The starting design was a nanobody of 124 residues, modelled against an Arm DNA-binding domain-containing protein from Enterobacteriaceae. Its three binding loops, CDR1, CDR2 and CDR3, lay against a target helix and the neighbouring strands. All structures were predicted, and every verdict on binding was computed from them rather than measured. Numbering is sequential along each chain, not by an antibody scheme.

Target sequence: MSRAMNKLSDTLLRKLHGKPAEKNTFYSDGGNLSVKYLTSGKLTWYFTYRAGTGRETRPERIKLGSYPDLSLKAAREKAAQCRTWLAD

Starting nanobody: QVKLEESGGGLVQAGGSLRLSCAASERTSRIFAMAWFRQAPGAEREFVAVILWINDDTYYADSVKGRFTISRDNAKVTVYLQMNNLKREDTAVYFCAVRVKMSGSLAASGYNYWGQGTQVTVSS

Backbone model:
């Protein structure tokens, strides 16, 4: 069975955007894509991957943009591009 | 193959400015990052600056922070290095490089394709 993807929705994002979070919180979409919901009410897209040298790897996180300037669809497209770069 | 063409090097007096350009021959979808490195005579090649294609994040060597700015033109698949307040120690051959693989490393070994270099000479 494949891992769950596309877990976020535009309905959820519209509900959260502009409303201060109690604490900075990450919501996963799957496919290494997540959105960080900030105490400021901002929503920021991140791609998470494992990086490192030798026998040590560490989680790394790269910012893709902010909702709504970067839509859910566009964030998913950027994450797909990132997954291509990881596969290489 | 990604082919890289640098331009903009030359002779400049200390305190002056130069703008380097590097054009890539391939589509942007294959490029994770483009960077500048430099090599002074008798020295190892050193990192100068990098821009990530996905988000335009930039990183600089400490020796050039505040003086050099890396930027890009997505339409032309071109990266630029604006070099201000140049010093004698900036004299080097400057190389453009492309990385096609994600990593946190700034090391030269992480870069897949290299230009032939453009000479920058800063006179006192």
């Amino acid at each position: 069975m494949s891992r769950a993807m596309n877990k976020l929705s535009d309905t959820l994002l519209r509900k959260l955007h502009g409303k201060p979070a109690e604490k900075n919180t990450f919501y996963s979409d799957g496919g290494n894509l997540s959105v960080k919901y900030l105490t400021s009410g901002k929503l920021t897209w991140y791609f998470t991957y494992r990086a490192g040298t030798g026998r040590e790897t560490r989680p790394e996180r790269i910012k893709l943009g902010s909702y709504p300037d970067l839509s859910l669809k566009a964030a998913r497209e950027k994450a797909a591009q990132c997954r291509t770069w990881l596969a290489d | 193959q990604v082919k890289l063409e640098e331009s903009g090097g030359g002779l400049v007096q200390a305190g002056g400015s130069l703008r380097l350009s590097c054009a890539a021959s391939e589509r942007t979808s294959r490029i994770f990052a483009m960077a500048w490195f430099r090599q002074a005579p008798g020295a190892e090649r050193e990192f100068v600056a990098v821009i990530l294609w996905i988000n335009d994040d930039t990183y600089y060597a400490d020796s050039v922070k505040g003086r050099f700015t890396i930027s890009r033109d997505n339409a032309k698949v071109t990266v630029y290095l604006q070099m201000n307040n140049l010093k004698r120690e900036d004299t080097a051959v400057y190389f453009c490089a492309v990385r096609v693989k994600m990593s946190g490393s700034l090391a030269a070994s992480g870069y897949n394709y290299w230009g032939q270099g453009t000479q920058v000479t800063v006179s006192s």

In CDR1, Ser29 made backbone hydrogen bonds with target Gln81 and Trp85, both in the helix, while Phe32 lay between Trp85 and the strand residue Ile62. In CDR2, Ile54 rested against the helix and Asn55 hydrogen-bonded to the backbone of target Lys63. From CDR3, Met102 reached into a largely nonpolar patch spanning helix and strands.

The first round tested Trp53Leu in CDR2, where the tryptophan had no consistent contact with the target. The mutation neither helped nor hurt predicted binding, and the starting design was kept. Leucine found no lasting partner either, suggesting that the large ring contributed little to the interface.

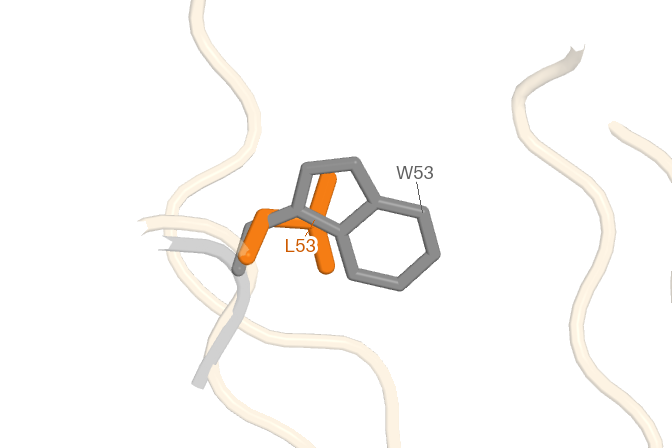
Trp53Leu has no target residue close enough to draw; close-ups show the old side chain in gray, the new one in orange and target residues in blue. These views use one predicted model apiece and draw its polar contacts as dashes; a bond that most other predictions lack is treated as absent in the text.

Round two made Phe32Leu, replacing the CDR1 ring that lay against target Ile62 and Trp85. Introduced into the starting design, it produced a loss in predicted binding and was dropped. The variant could not be placed reliably on the target. Leucine is also hydrophobic, but it may lack the broad, flat face needed to span these residues.

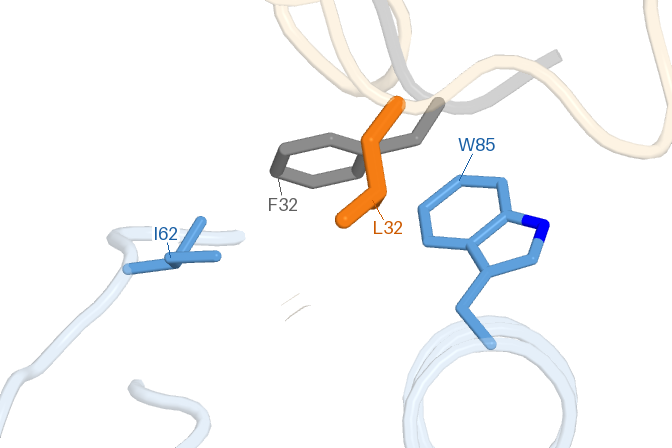
Phe32Leu is shown with target Ile62 and Trp85.

In round three, Met102Gly removed the side chain that touched target Phe47, Tyr49, Cys82, Trp85 and Leu86. Had it gone ahead, the starting design would have been by far the better predicted binder. No trustworthy pose emerged. Glycine presumably left the nonpolar patch uncovered and may also have loosened CDR3.

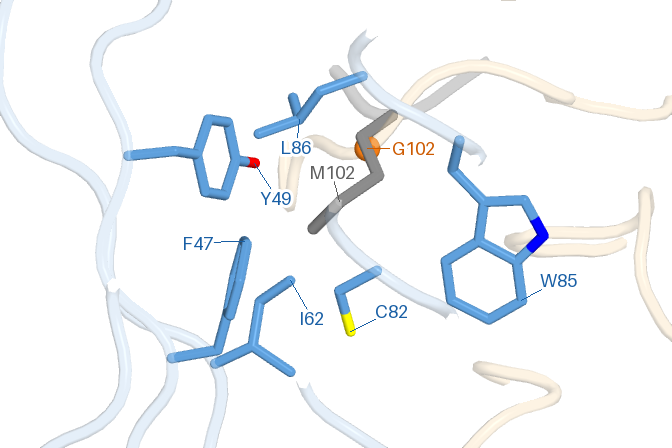
Met102Gly is shown with target Phe47, Tyr49, Ile62, Cys82, Trp85 and Leu86.

Round four combined Ser29Leu, Ile31Gln and Ile54Arg. Ser29 had its backbone bonds to the helix, and Ile31 in CDR1 grazed target Trp85. Ile54 touched target Ile62, Lys78, Cys82 and Trp85, with a backbone hydrogen bond to Lys78. The set hurt predicted binding badly, left the pose uncertain and was discarded. Arginine would bring a positive charge onto a mostly nonpolar surface beside a lysine, although its effect was not isolated.

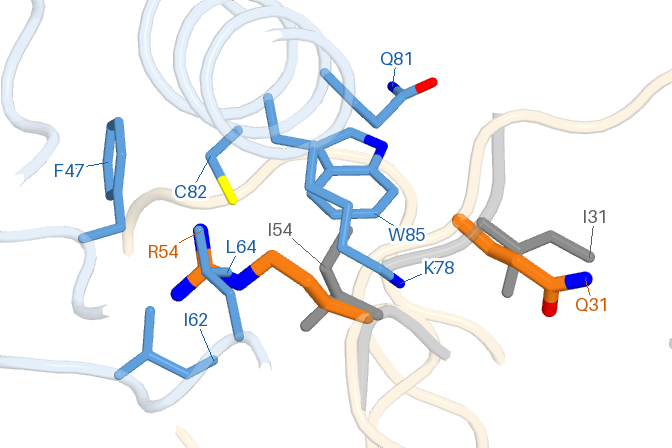
Ile54Arg and Ile31Gln are overlaid on the earlier pose, with target residues including Ile62, Lys78, Cys82 and Trp85.

Round five brought Arg30Asn, Met102Phe and Ser103Asn. Arg30 in CDR1 only brushed target Trp85, Met102 filled the nonpolar patch, and Ser103 in CDR3 had no regular partner. Together they produced no net change in predicted binding and were not kept. Phe102 retained methionine's contacts, added target Ile62 and formed a backbone-to-backbone hydrogen bond with Trp85. Asn30 lightly touched target Gln81, Thr84 and Trp85, while Asn103 stayed free. The patch apparently had room for a ring.

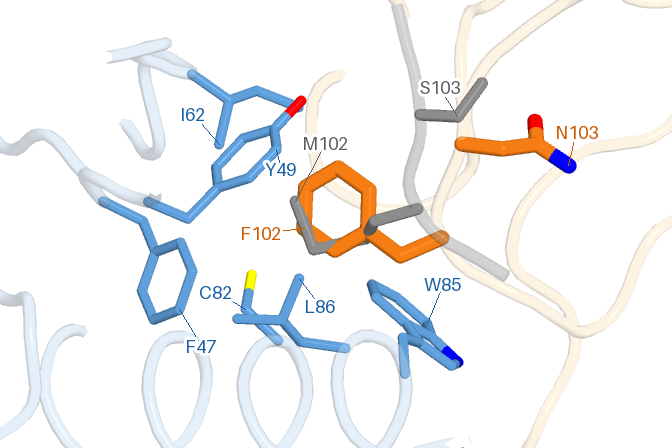
Met102Phe and Ser103Asn are shown with target residues including Phe47, Tyr49, Ile62 and Trp85.

Round six paired Arg30His with Leu52Gly in CDR2. The old residues made only glancing contact, with target Trp85 and Ile62 respectively. With this pair adopted, the starting design would have been the stronger binder by prediction, so it stayed. The variant had no dependable pose. Such light contacts do not explain the loss, though glycine may have made CDR2 more flexible.

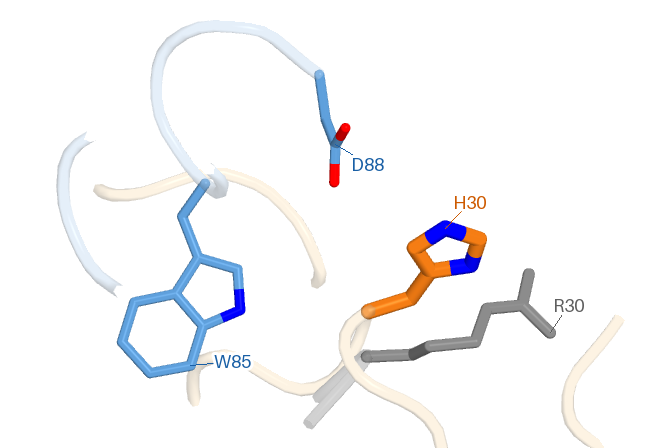
Arg30His is shown with target Trp85 and Asp88.

In round seven, Phe32Val and Met102Asn changed two residues that both leaned on target Trp85, one beside Ile62 and the other in the nonpolar patch. The pair sharply weakened computed binding and was set aside. No reliable placement was found. Valine is much shorter than phenylalanine and asparagine is polar, so either could have undermined the hydrophobic packing.

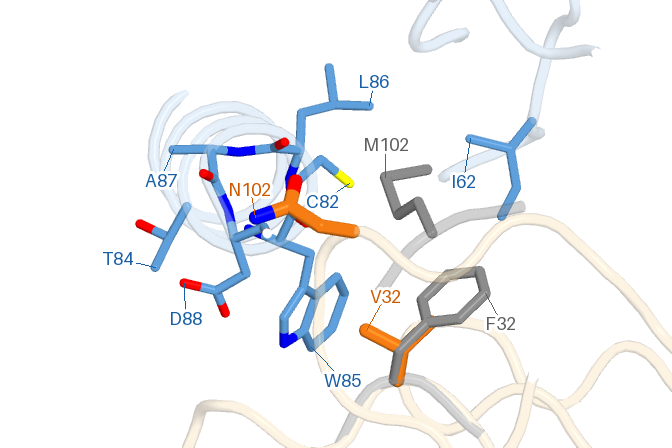
Met102Asn and Phe32Val are overlaid on the earlier pose, with target residues including Ile62, Cys82, Trp85 and Leu86.

Round eight made Lys101Arg and Gly104Ser in CDR3. Lys101 skimmed target Trp85 and Asp88, and Gly104 had no stable contact. The mutations produced a gain in predicted binding, and this variant became the best design so far. Arg101 settled against Asp88 in a target loop, and Ser104 hydrogen-bonded to Glu60 on a strand. Arginine's broad, positive group and serine's hydroxyl both suit acidic partners, but their shares of the gain could not be separated.

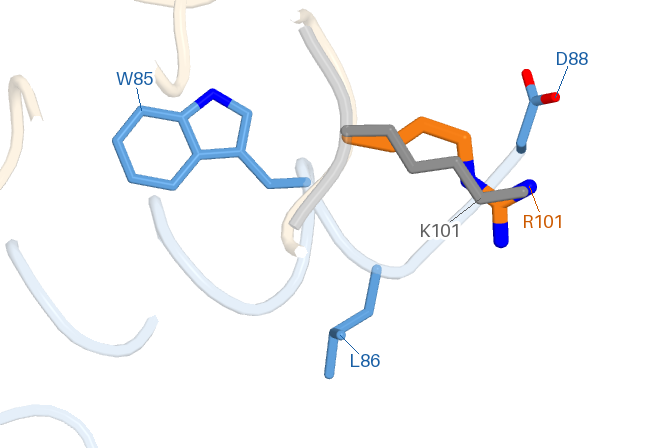
Lys101Arg is shown with target Trp85, Leu86 and Asp88.

Round nine tested Met102Ile, where methionine still touched target Phe47, Tyr49, Cys82, Trp85 and Leu86. With this mutation in place, the best design so far was predicted to be outperformed, and Ile102 was carried forward. It kept those contacts and added a backbone-to-backbone hydrogen bond with Trp85. Arg101 gained contact with target Ala87, and Ser104 a backbone hydrogen bond with Tyr49. The stiffer, branched side chain may have steadied the loop while still covering the patch.

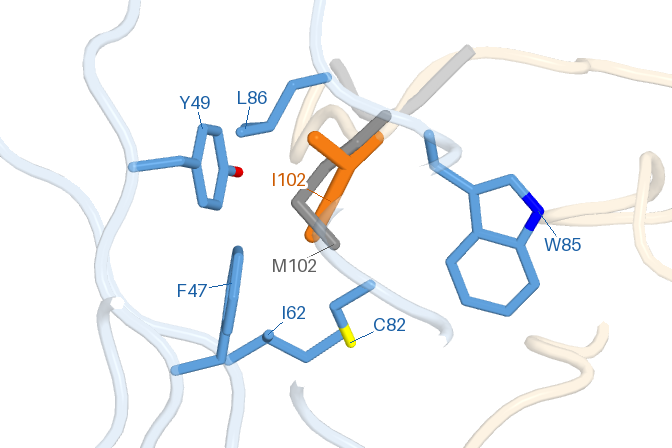
Met102Ile is shown with target Phe47, Tyr49, Ile62, Cys82, Trp85 and Leu86.

Round ten combined Ile31Val with Val100Arg and Leu106Lys in CDR3. Ile31 and Val100 lay at the fringe of target Trp85, and Leu106 had no persistent contact. The set hurt predicted binding and was not retained. The new residues were just as peripheral, but Arg101 lost target Ala87 and Ser104 lost its bonds to Tyr49 and Glu60. This suggested an indirect disturbance of CDR3.

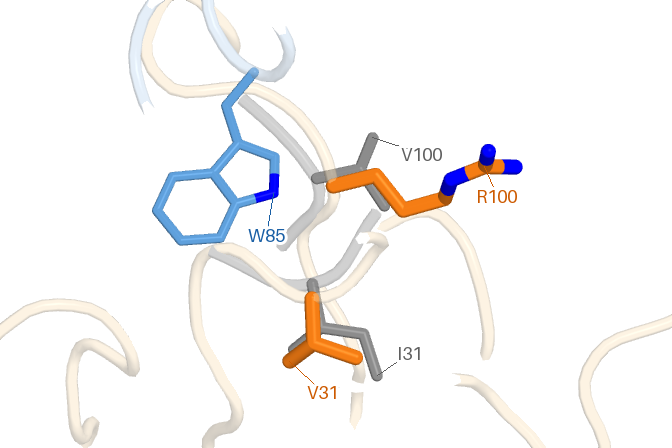
Ile31Val and Val100Arg are shown with target Trp85.

Round eleven applied only Ile31Val and Val100Arg, at the same two positions bordering target Trp85. Introduced into the best design so far, they produced a loss in computed binding and were dropped. Both still grazed Trp85, while the links from Arg101 to target Ala87 and from Ser104 to Tyr49 disappeared again. Leu106Lys was therefore not required for a loss. A long, charged residue at position 100 may have shifted the loop.

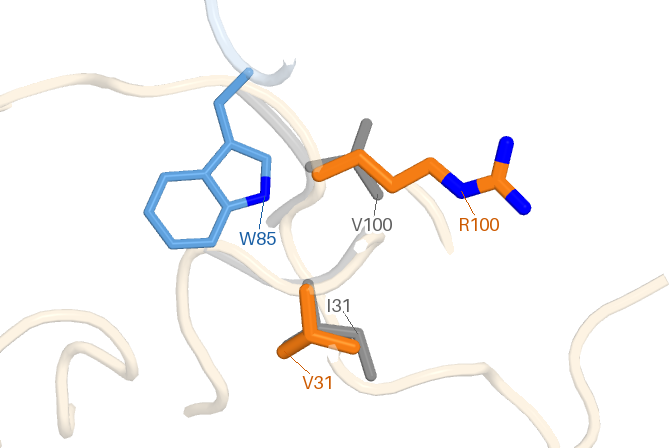
Val100Arg and Ile31Val are shown beside target Trp85.

In round twelve, Trp53Phe replaced the CDR2 tryptophan, which still had no steady partner on the target. Had it gone ahead, the best design so far would merely have been matched in predicted binding, so nothing changed. Phenylalanine also stayed clear of the target, consistent with the earlier tolerance of leucine.

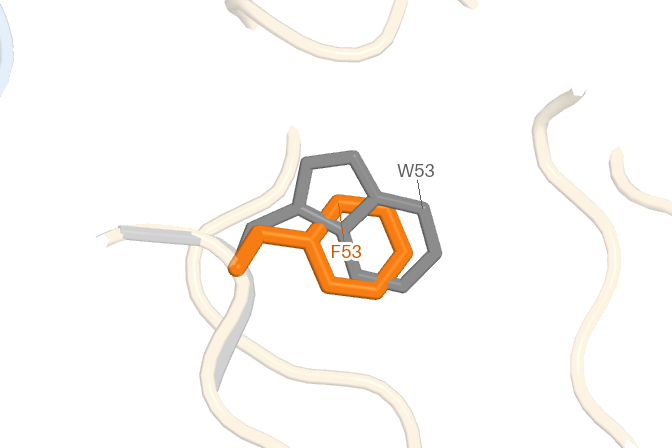
Trp53Phe is shown, with no target residue near enough to draw.

Round thirteen joined Ile31Val to Ser103Val. Ile31 brushed target Trp85, and Ser103 now brushed Tyr49. The pair greatly reduced predicted binding and was discarded. Both light contacts survived and Arg101 gained contact with target Asp88, but Ser104 lost its hydrogen bonds to Tyr49 and Glu60. A branched valine next door might have pulled that part of the loop out of position.

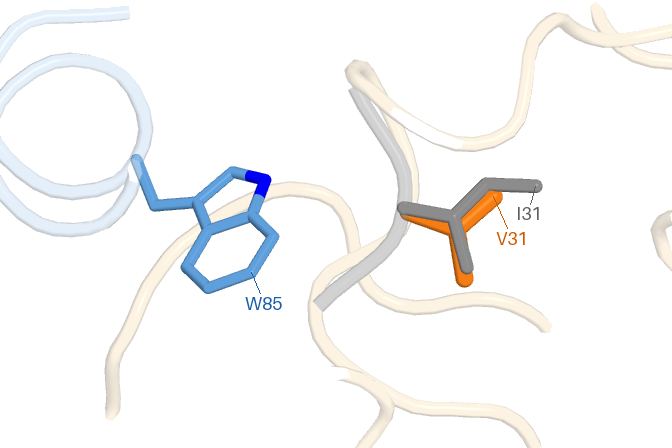
Ile31Val is shown with target Trp85.

Round fourteen combined Ile31Val with Arg99Lys and Gly110Ala in CDR3. Ile31 was at the edge of target Trp85, and neither Arg99 nor Gly110 held any regular contact. The mutations yielded a gain in predicted binding, and all three passed into the best design so far. Val31 still grazed Trp85, and Lys99 and Ala110 stayed off the target, so their contacts do not explain the gain. Its presence here made Val31 a less likely cause of the earlier losses.

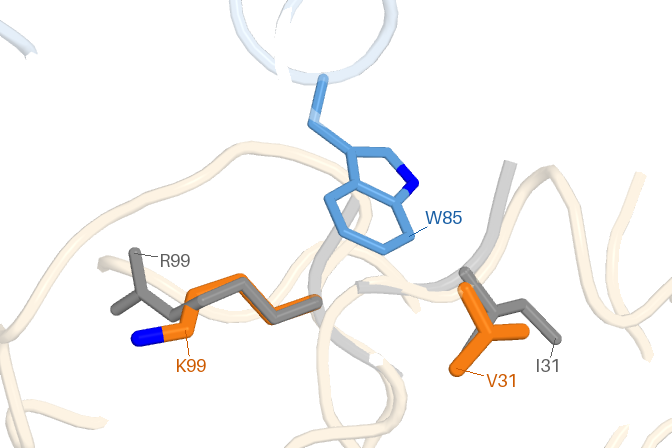
Ile31Val and Arg99Lys are shown with target Trp85.

Round fifteen made Phe32Val and Ile54Leu. Phe32 bridged target Ile62 and Trp85. Ile54 now lay against target Leu64, Lys78, Gln81, Cys82 and Trp85, keeping its backbone bond to Lys78. Had these mutations been adopted, the best design so far would have been much the better predicted binder, and it was kept. The variant found no convincing pose. Losing the ring was a plausible cause, given round two, though leucine's different branching may also have mattered.

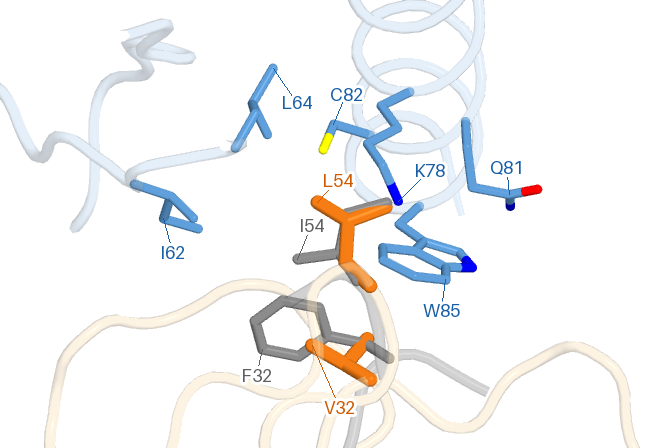
Ile54Leu and Phe32Val are shown with target Ile62, Leu64, Lys78, Gln81, Cys82 and Trp85.

Round sixteen tested Ile102Ala. By then isoleucine touched target Phe47, Tyr49, Ile62, Trp85 and Leu86, with its backbone bonded to that of Trp85. The mutation hurt predicted binding and was not kept. Alanine preserved the backbone bond but packed only against Tyr49. Ser104 gained a backbone hydrogen bond with target Glu60, while Ser29 lost its own with Gln81. A methyl group was probably too small to fill the patch.

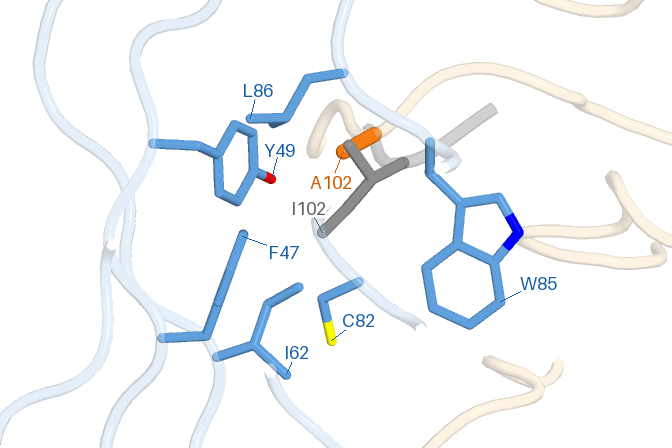
Ile102Ala is shown with target Phe47, Tyr49, Ile62, Cys82, Trp85 and Leu86.

In round seventeen, Ile102Gln replaced the same isoleucine amid the target's aromatic and aliphatic side chains. It produced a large loss in predicted binding and was dropped. The complex could not be modelled with confidence. Glutamine is about as long as methionine, so the likely difficulty was burying a polar amide among nonpolar neighbours.

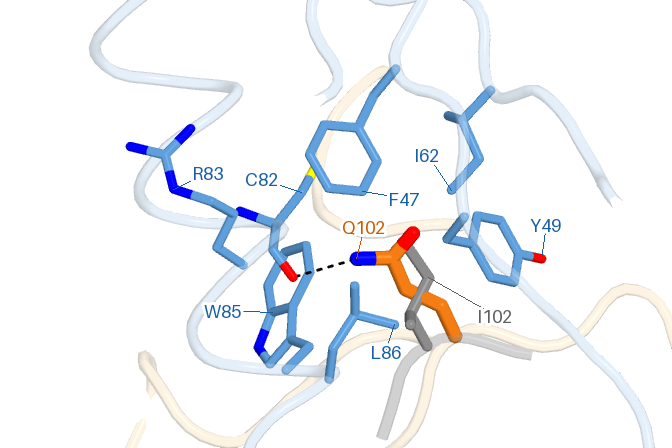
Ile102Gln is shown with target residues including Phe47, Tyr49, Trp85 and Leu86.

Round eighteen combined Phe32Leu, Asn55Asp and Val100Ile. Phe32 lay on target Ile62 and Trp85, Asn55 bonded to the backbone of Lys63, and Val100 skimmed Trp85. Had the set gone ahead, the best design so far would have remained far stronger in predicted binding, so it stood. No reliable pose was obtained. Phe32Leu had already been unfavorable alone, and aspartate lacks the amide with which asparagine can donate a hydrogen bond, but the contributions were not separated.

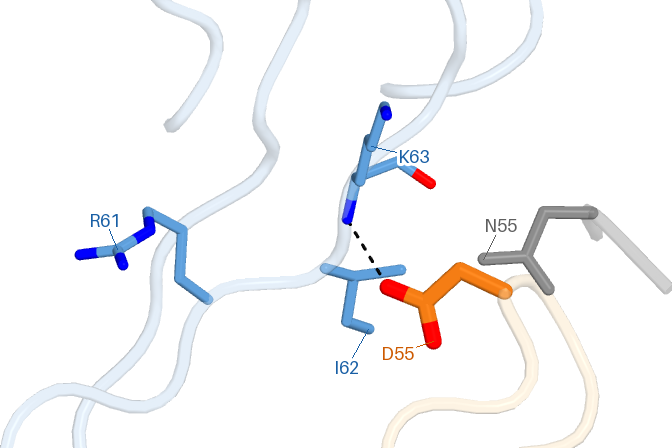
Asn55Asp is shown with target Arg61, Ile62 and Lys63.

The best design overall came from round fourteen and carried Ile31Val, Arg99Lys, Lys101Arg, Met102Ile, Gly104Ser and Gly110Ala. It was predicted to bind far better than the starting design, although its modelled interface was only moderately certain.

Final nanobody: QVKLEESGGGLVQAGGSLRLSCAASERTSRVFAMAWFRQAPGAEREFVAVILWINDDTYYADSVKGRFTISRDNAKVTVYLQMNNLKREDTAVYFCAVKVRISSSLAASAYNYWGQGTQVTVSS

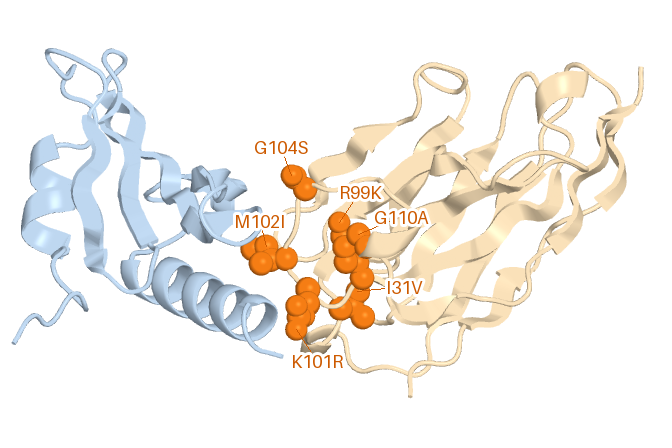
The final complex is shown with the target in pale blue, the binder in pale orange and the side chains that differ from the start as orange spheres.

The predictions favor a binder that covers the nonpolar surface around target Trp85. Binder position 102 needs a substantial hydrophobic side chain against Phe47, Tyr49, Ile62, Trp85 and Leu86. Isoleucine did best, methionine served, and phenylalanine was tolerated alongside other mutations. Position 32 favors phenylalanine, and Ile54 is best retained against the helix, though it was never changed alone.

Around this core, the models favor polar contacts: the binder's Arg101 against target Asp88, Ser104 with Glu60, Asn55 with the backbone of Lys63, and the backbone bonds between Ser29 and the helix. Binder position 53 accepted leucine or phenylalanine with little predicted effect. The predictions argue against tiny or polar residues at 102 and smaller aliphatic ones at 32. More tentatively, they disfavor arginine at 100 and valine at 103, which appeared in variants where CDR3 lost hydrogen bonds to the target's strands.